# A nanobody against a phage XkdN-like protein

Our target, the phage XkdN-like protein from Psychrobacter: MKKIETKGVLDKAAILAFASNSALKVEKIELSEMGGEVYIKELTAGEREALEKQMQSQTDKNAVRATVFVHSVCNADGELMFNVEDIEAIKQLPSRPVIKVFNRSNEINGITPEQVDTAEKNS

Our starting nanobody, numbered sequentially along the chain: DVQLQESGGGLVQAGGSLRLSCAASGSILSFDLLGWWRQAPGKEREFVARIIFRGWIALADSVKGRFTISIDSAENTLALQMNRLKPEDTAVYYCFAEDDDDYWGQGTQVTVSS

Predicted structure:
Amino acid sequence: MKKIETKGVLDKAAILAFASNSALKVEKIELSEMGGEVYIKELTAGEREALEKQMQSQTDKNAVRATVFVHSVCNADGELMFNVEDIEAIKQLPSRPVIKVFNRSNEINGITPEQVDTAEKNS
Amino acid sequence: DVQLQESGGGLVQAGGSLRLSCAASGSILSFDLLGWWRQAPGKEREFVARIIFRGWIALADSVKGRFTISIDSAENTLALQMNRLKPEDTAVYYCFAEDDDDYWGQGTQVTVSS
């Protein structure tokens, strides 16, 4: 009956309290080319799914970067500032701030593939 | 000077499976966009699947649910798993990679017989 000593094992109450306590990151980022700053956020699981769904229709690198921008950029309270209808407008911004937001959001949200498939494909 | 080499094409009966691989002479992870296009006789080259920034996957509607694209970093290859193949999938399949420049493989023939 002895509990595992791995100090990091979360229970249901701890997991749900994380969502209720808004422990998600909101980070200020300077966009000096635009003369100001914005915030970017850690995405919830649901927000990540919305981003992934929109990505399925984006075929070029600039569209991908702009899509991350509109799904990541928020106000200080973590409320998204843009909608998918804004993607085309974001593609017209200077590239540096868009790339900066893209790179930092990717780092925060762990979008880079963690695993690559080497297993039998028929299984 | 980047070289892309496809393998895994061939003749297969309808309903069968094939796995295409694309090997790069440099690191496959150095490319911003990796993908597969195909060209059937008398048709224009068409998009099949792509991965952008090593994370964002898209597939053409005609292959969704049947094809899977992946990177095998241990083998330094881009893969396309093709299941439930149809005669309409018959084409030359081209590996594509992009950084500042575009690179195409030579193509591998996939033929699906009924």

Every structure and outcome here comes from computation, and none is a measurement.

## Arg54Asn

We begin in the binder's CDR2, where Arg54 rests against target Pro113. For Arg54Asn, the model expects binding to fall. The mutant cannot be placed reliably, so we can only guess that asparagine lacks the reach or charge of arginine. The starting design remains our best so far, the incumbent.

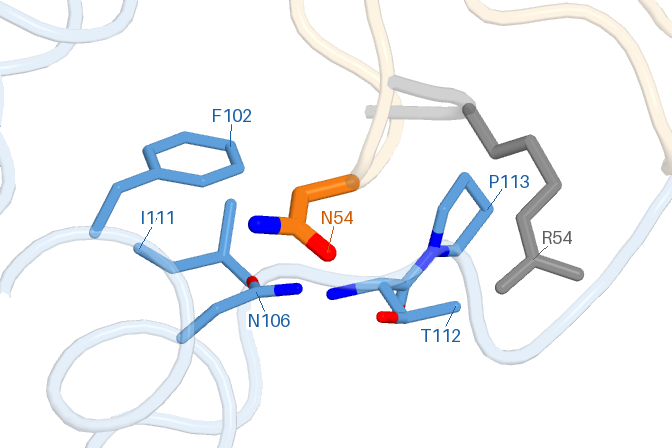
Arg54Asn laid onto the earlier pose near target Ile111, Thr112 and Pro113, with the old side chain gray, the new one orange and target residues blue. Only one of the repeated predictions is pictured each time, with dashes for its possible hydrogen bonds; the description keeps to bonds found in a majority of the models.

## Asp32Tyr

In CDR1, Asp32 lies against target Lys61 and forms a salt bridge with it. Put simply, Asp32Tyr is predicted to make this binder stick far less tightly. No dependable pose emerges. Trading a small carboxylate for a bulky, neutral ring presumably costs the charge pairing, and we keep aspartate.

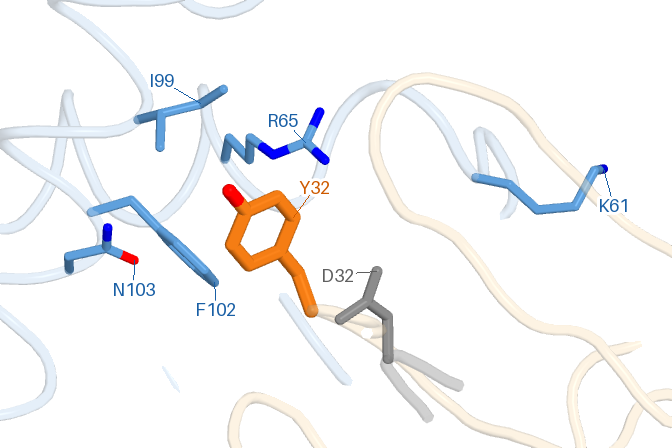
Asp32Tyr with target Lys61, Arg65 and Phe102.

## Arg54Tyr

Now we offer target Pro113 an aromatic ring in place of the binder's Arg54. This mutant is predicted to bind less avidly than the incumbent, and its pose is uncertain. Rings often stack well on proline, but here that apparently does not make up for losing arginine.

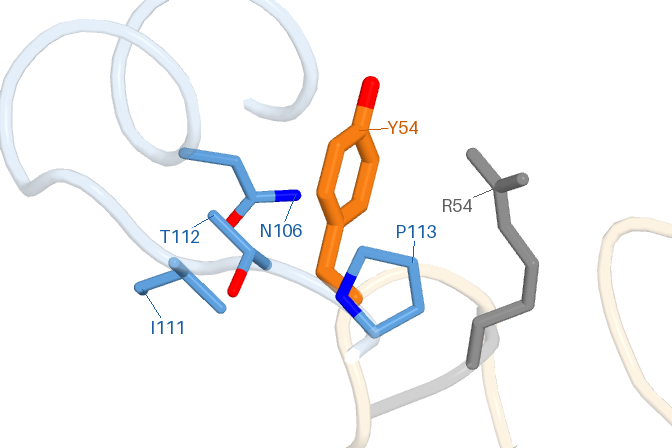
Arg54Tyr with target Asn106, Ile111, Thr112 and Pro113.

## Glu98Gly

Over in CDR3, Glu98 also touches target Lys61. Versus the incumbent, Glu98Gly is expected to be the weaker binder. We have no trustworthy pose, but glycine removes an acidic side chain beside the lysine and may also loosen the loop. Glutamate stays.

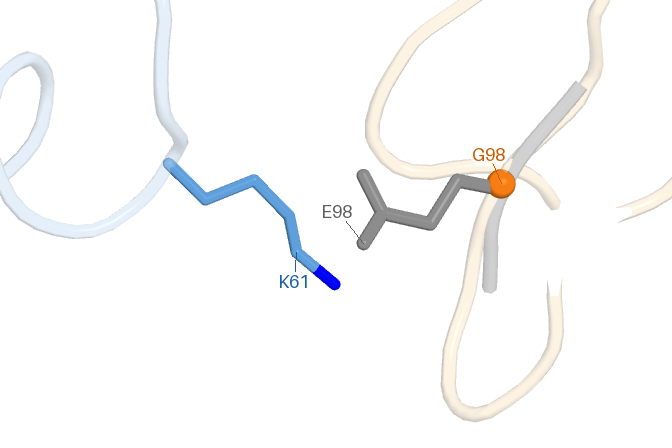
Glu98Gly laid onto the earlier pose beside target Lys61.

## Phe53Ile

Phe53, in CDR2, nestles among target Lys61, Val64, Arg65 and Phe102. With Phe53Ile, the prediction is much looser binding, and the placement is unresolved. Isoleucine is still hydrophobic, so the trouble may be shape: it is shorter and branches right next to the backbone.

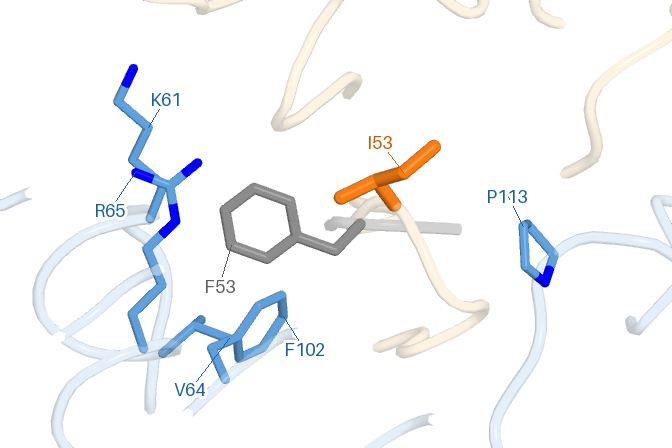
Phe53Ile with target Lys61, Val64, Arg65 and Phe102.

## Asp32Asn + Ile57Gln

Here an amide replaces Asp32, the salt-bridge partner of target Lys61, and another replaces CDR2's Ile57, which has no steady target contact. The pair is predicted to be strongly affinity-reducing and yields no reliable pose. The lost charge is a natural suspect, though we cannot separate the two edits. We keep neither.

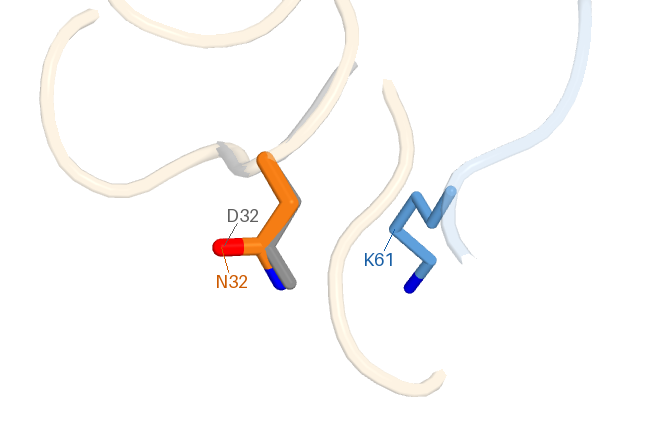
Asp32Asn laid onto the earlier pose beside target Lys61.

## Phe53Trp + Gly55Ala

This mutant enlarges the binder's Phe53, seated among target Lys61, Val64, Arg65 and Phe102, and adds a methyl to Gly55, which grazes target Ile111 and Pro113. The model expects binding to fall and settles on no clear pose. Either addition could crowd the interface, and this pair alone cannot tell us which.

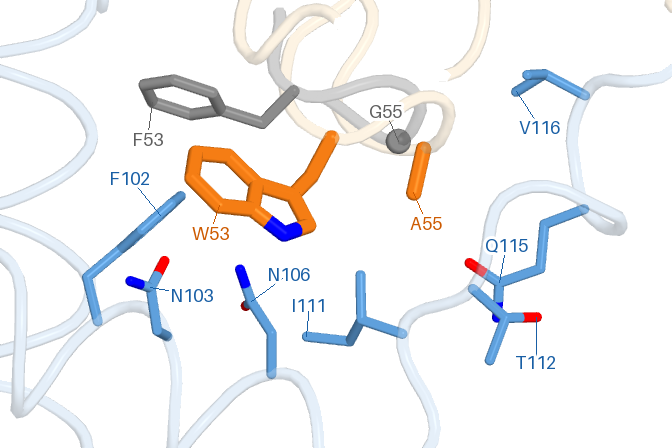
Phe53Trp + Gly55Ala with target residues including Phe102, Asn106, Ile111 and Val116.

## Asp32Gln

Next, binder Asp32 and its salt bridge to target Lys61 give way to a longer, neutral side chain. Put simply, Asp32Gln should stick less tightly, according to the prediction. The pose is again uncertain. Every replacement we have seen here removes the negative charge and loses ground, suggesting that the salt bridge matters.

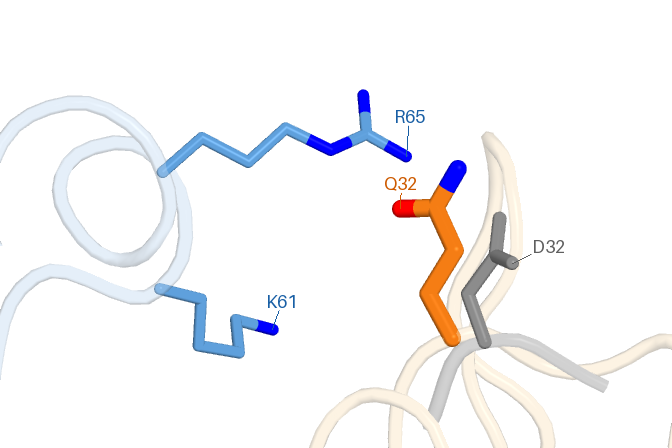
Asp32Gln with target Lys61 and Arg65.

## Gly55Ala

Now we change only binder Gly55, which just brushes target Ile111 and Pro113. The Gly55Ala mutant is predicted to bind more avidly, and it becomes the incumbent.

Ala55 only skims Ile111, but the pose shifts and binder Ile52 picks up target Thr59. These contacts explain little; perhaps alanine stiffens CDR2 in a useful shape. Looking back, tryptophan was probably the liability in Phe53Trp + Gly55Ala.

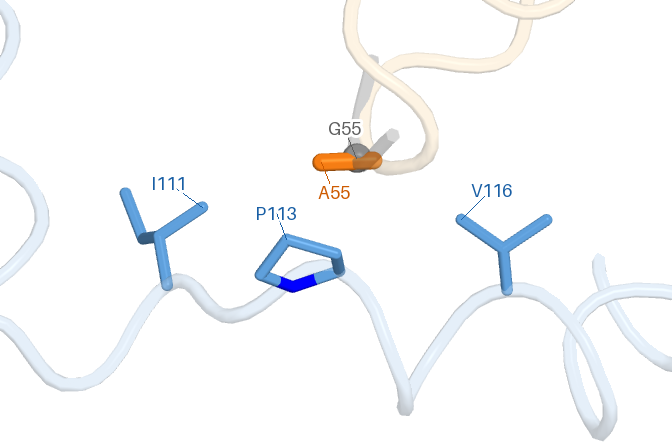
Gly55Ala with target Ile111, Pro113 and Val116.

## Asp99Asn

Asp99, in CDR3, hydrogen-bonds to target Lys61 through its backbone. Versus the incumbent, Asp99Asn is modelled as an equally good binder. Asn99 makes the same bond, and a backbone interaction plausibly has little need of the side chain's charge. With nothing gained, we keep aspartate.

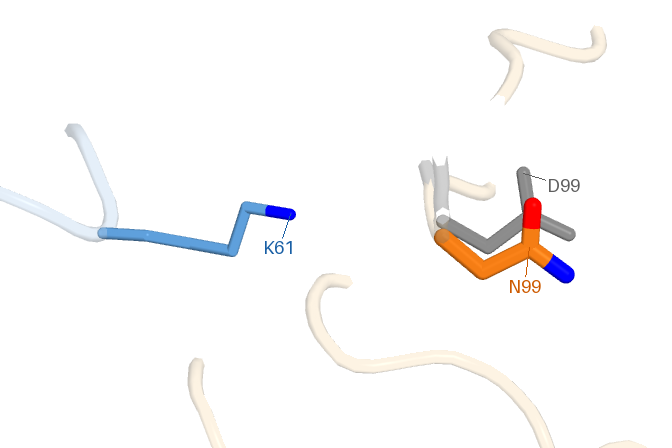
Asp99Asn beside target Lys61.

## Arg54Tyr with Ala55 in place

In the incumbent, Arg54 lies against both target Pro113 and Val116. On this background, Arg54Tyr is predicted to bind more loosely, so arginine stays.

Tyrosine holds Pro113 but loses Val116. In the binder's framework, Ile71 gains a backbone hydrogen bond with target Thr118, while Asp72 comes close to target Asp117. The lost contact and the repulsion between those acids may outweigh the new bond.

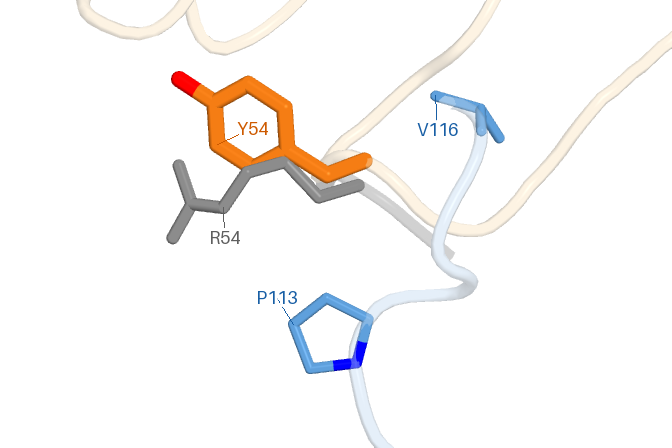
Arg54Tyr with target Pro113 and Val116.

## Trp56Ile

Trp56, in CDR2, spreads across target Leu51, Glu52, Met55, Val64 and Ile111. The computed verdict on Trp56Ile is strongly affinity-reducing, with no credible pose. Isoleucine probably cannot fill a largely hydrophobic patch that accommodates a whole indole ring, and we keep tryptophan.

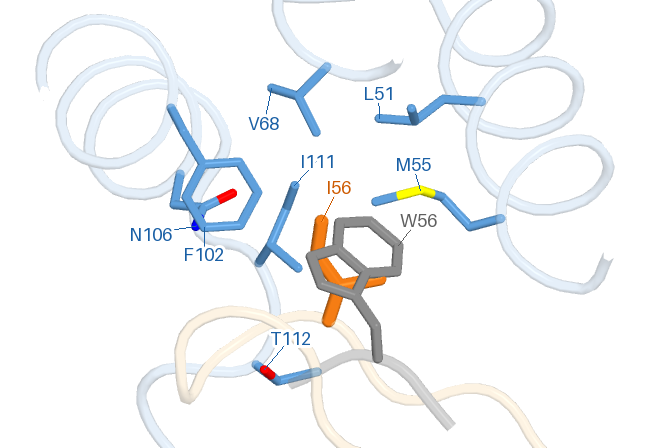
Trp56Ile with target residues including Leu51, Met55, Phe102 and Ile111.

## Ala58Leu

Further along CDR2, little Ala58 touches target Gln56. For Ala58Leu, the model expects binding to rise, and we carry it forward.

Leucine reaches target Glu52 and Met55 as well as Gln56, apparently covering helix surface that alanine left open. The pose shifts too. Binder Leu33 meets target Thr59, Phe47 meets Gln56, and Arg50 hydrogen-bonds to the Gln56 backbone, while binder Ile52 lets go of Thr59, Asp60 and Lys61.

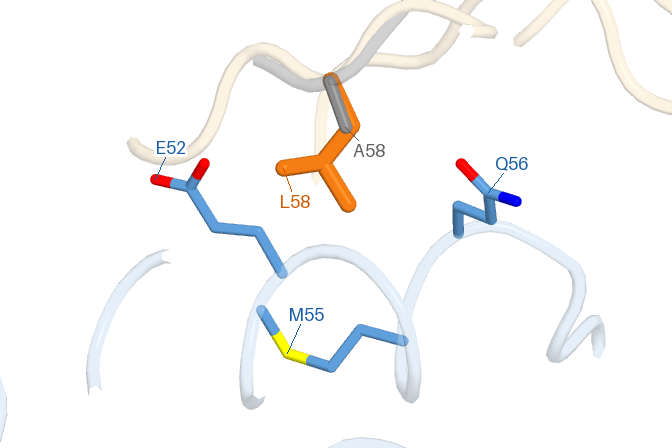
Ala58Leu with target Glu52, Met55 and Gln56, the old binder laid onto the new pose.

## Leu33Phe + Phe53Leu

In CDR1, Leu33 contacts target Thr59, Asp60, Lys61 and Val64. In CDR2, Phe53 now contacts target Lys61, Arg65 and Phe102. Put simply, swapping the two side chains is predicted to make the binder stick more tightly, and both edits join the incumbent.

Phe33 keeps the same partners, while Leu53 trades Arg65 for Val64. Binder Trp56 gains target Val68 and Phe102. Binder Arg50 stops resting against target Gln56, binder Phe96 leaves target Thr59, and binder Asp61 loses a salt bridge with target Lys53. Redistributing the bulk may seat the hydrophobic cluster better, but we cannot credit either edit alone.

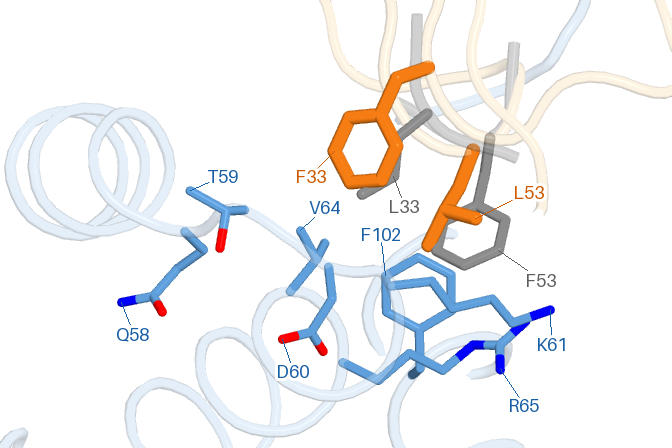
Leu33Phe + Phe53Leu with target residues including Thr59, Asp60, Lys61, Val64 and Phe102.

## Ile52Tyr + Trp56Ser

Binder Ile52 now sits against target Met55 and Val64. Binder Trp56 covers target Leu51, Glu52, Met55, Val68, Phe102, Asn106 and Ile111, and hydrogen-bonds to Asn106. The double mutant is expected to bind far less avidly than the incumbent, and it cannot be positioned with confidence. Losing the indole could be enough, given Trp56Ile, although Tyr52 may also crowd its neighbors.

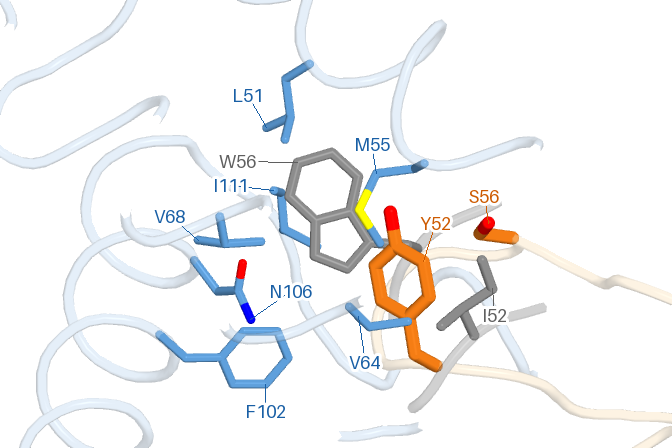
Ile52Tyr + Trp56Ser with target residues including Leu51, Met55, Val64, Phe102 and Asn106.

## Arg54Ala

Binder Arg54 by now makes only glancing contact with target Thr112, Pro113 and Val116. Versus the incumbent, Arg54Ala is computed to be the weaker binder. Alanine still brushes Pro113 and Val116, so the contacts hardly explain the loss. All the replacements tried here are neutral, and arginine's charge may help near the target's acidic Glu114 and Asp117. We keep it.

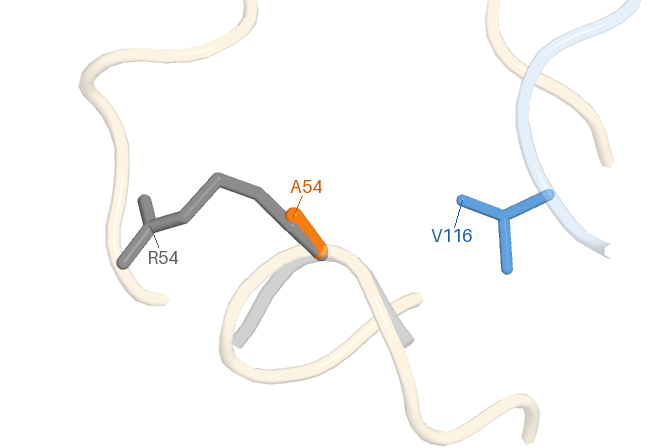
Arg54Ala beside target Val116.

## Leu53Val

Binder Leu53 touches target Lys61, Val64 and Phe102. With Leu53Val, the prediction is much looser binding, so leucine stays. Valine retains only Phe102, and binder Phe33 loses target Asp60. Like isoleucine earlier, valine branches next to the backbone, and it probably lacks the shape and reach this site needs.

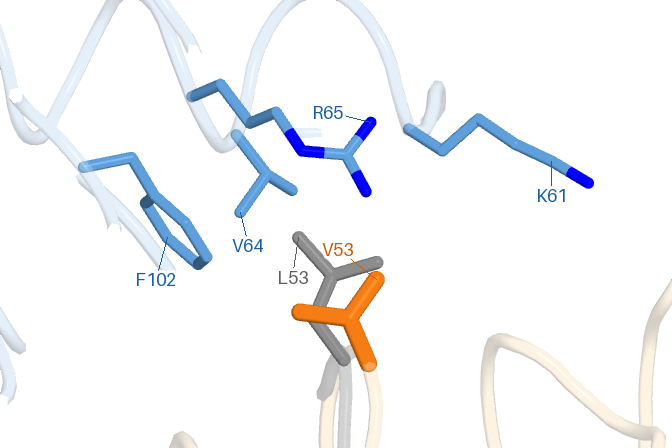
Leu53Val with target Lys61, Val64, Arg65 and Phe102.

## What this target wants

Our best design carries Leu33Phe + Phe53Leu + Gly55Ala + Ala58Leu. It is predicted to bind far better than the start, with moderate confidence in the modelled interface.

Its sequence: DVQLQESGGGLVQAGGSLRLSCAASGSILSFDFLGWWRQAPGKEREFVARIILRAWILLADSVKGRFTISIDSAENTLALQMNRLKPEDTAVYYCFAEDDDDYWGQGTQVTVSS

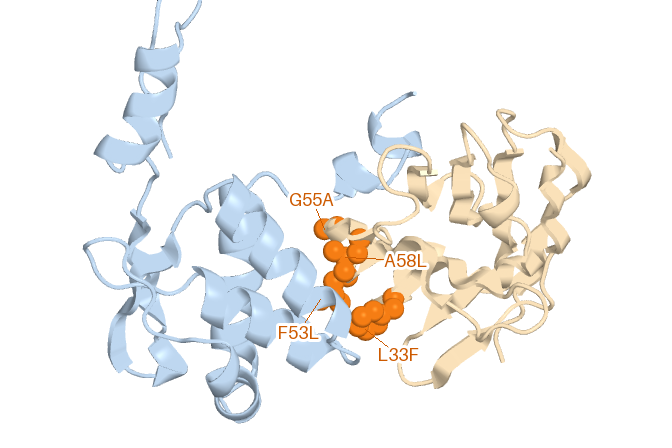
The whole final complex, with the target pale blue, the binder pale orange and side chains that differ from the start as orange spheres.

The predictions favor a hydrophobic CDR2 centered on Trp56, whose large ring spans target Leu51, Met55, Val68, Phe102 and Ile111 and hydrogen-bonds to Asn106. Around it, they favor leucine at binder position 58 against the helix bearing target Glu52, Met55 and Gln56, alanine over glycine at 55, and Phe33 together with Leu53 around target Lys61 and Val64.

They also favor keeping certain charges on the binder: Asp32 paired with target Lys61, Glu98 rather than glycine, and arginine at 54. Position 99, which bonds through its backbone, tolerates asparagine.

Other modelled contacts were never tested by an edit. Binder Arg50 hydrogen-bonds to the backbone of target Met55, Gln56 and Gln58, and framework Ile71 and Ser73 hydrogen-bond along target Val116 to Thr118.

Finally, the predictions argue against shrinking the binder's Trp56, neutralizing Asp32 or Arg54, and putting valine, isoleucine or, probably, tryptophan at position 53.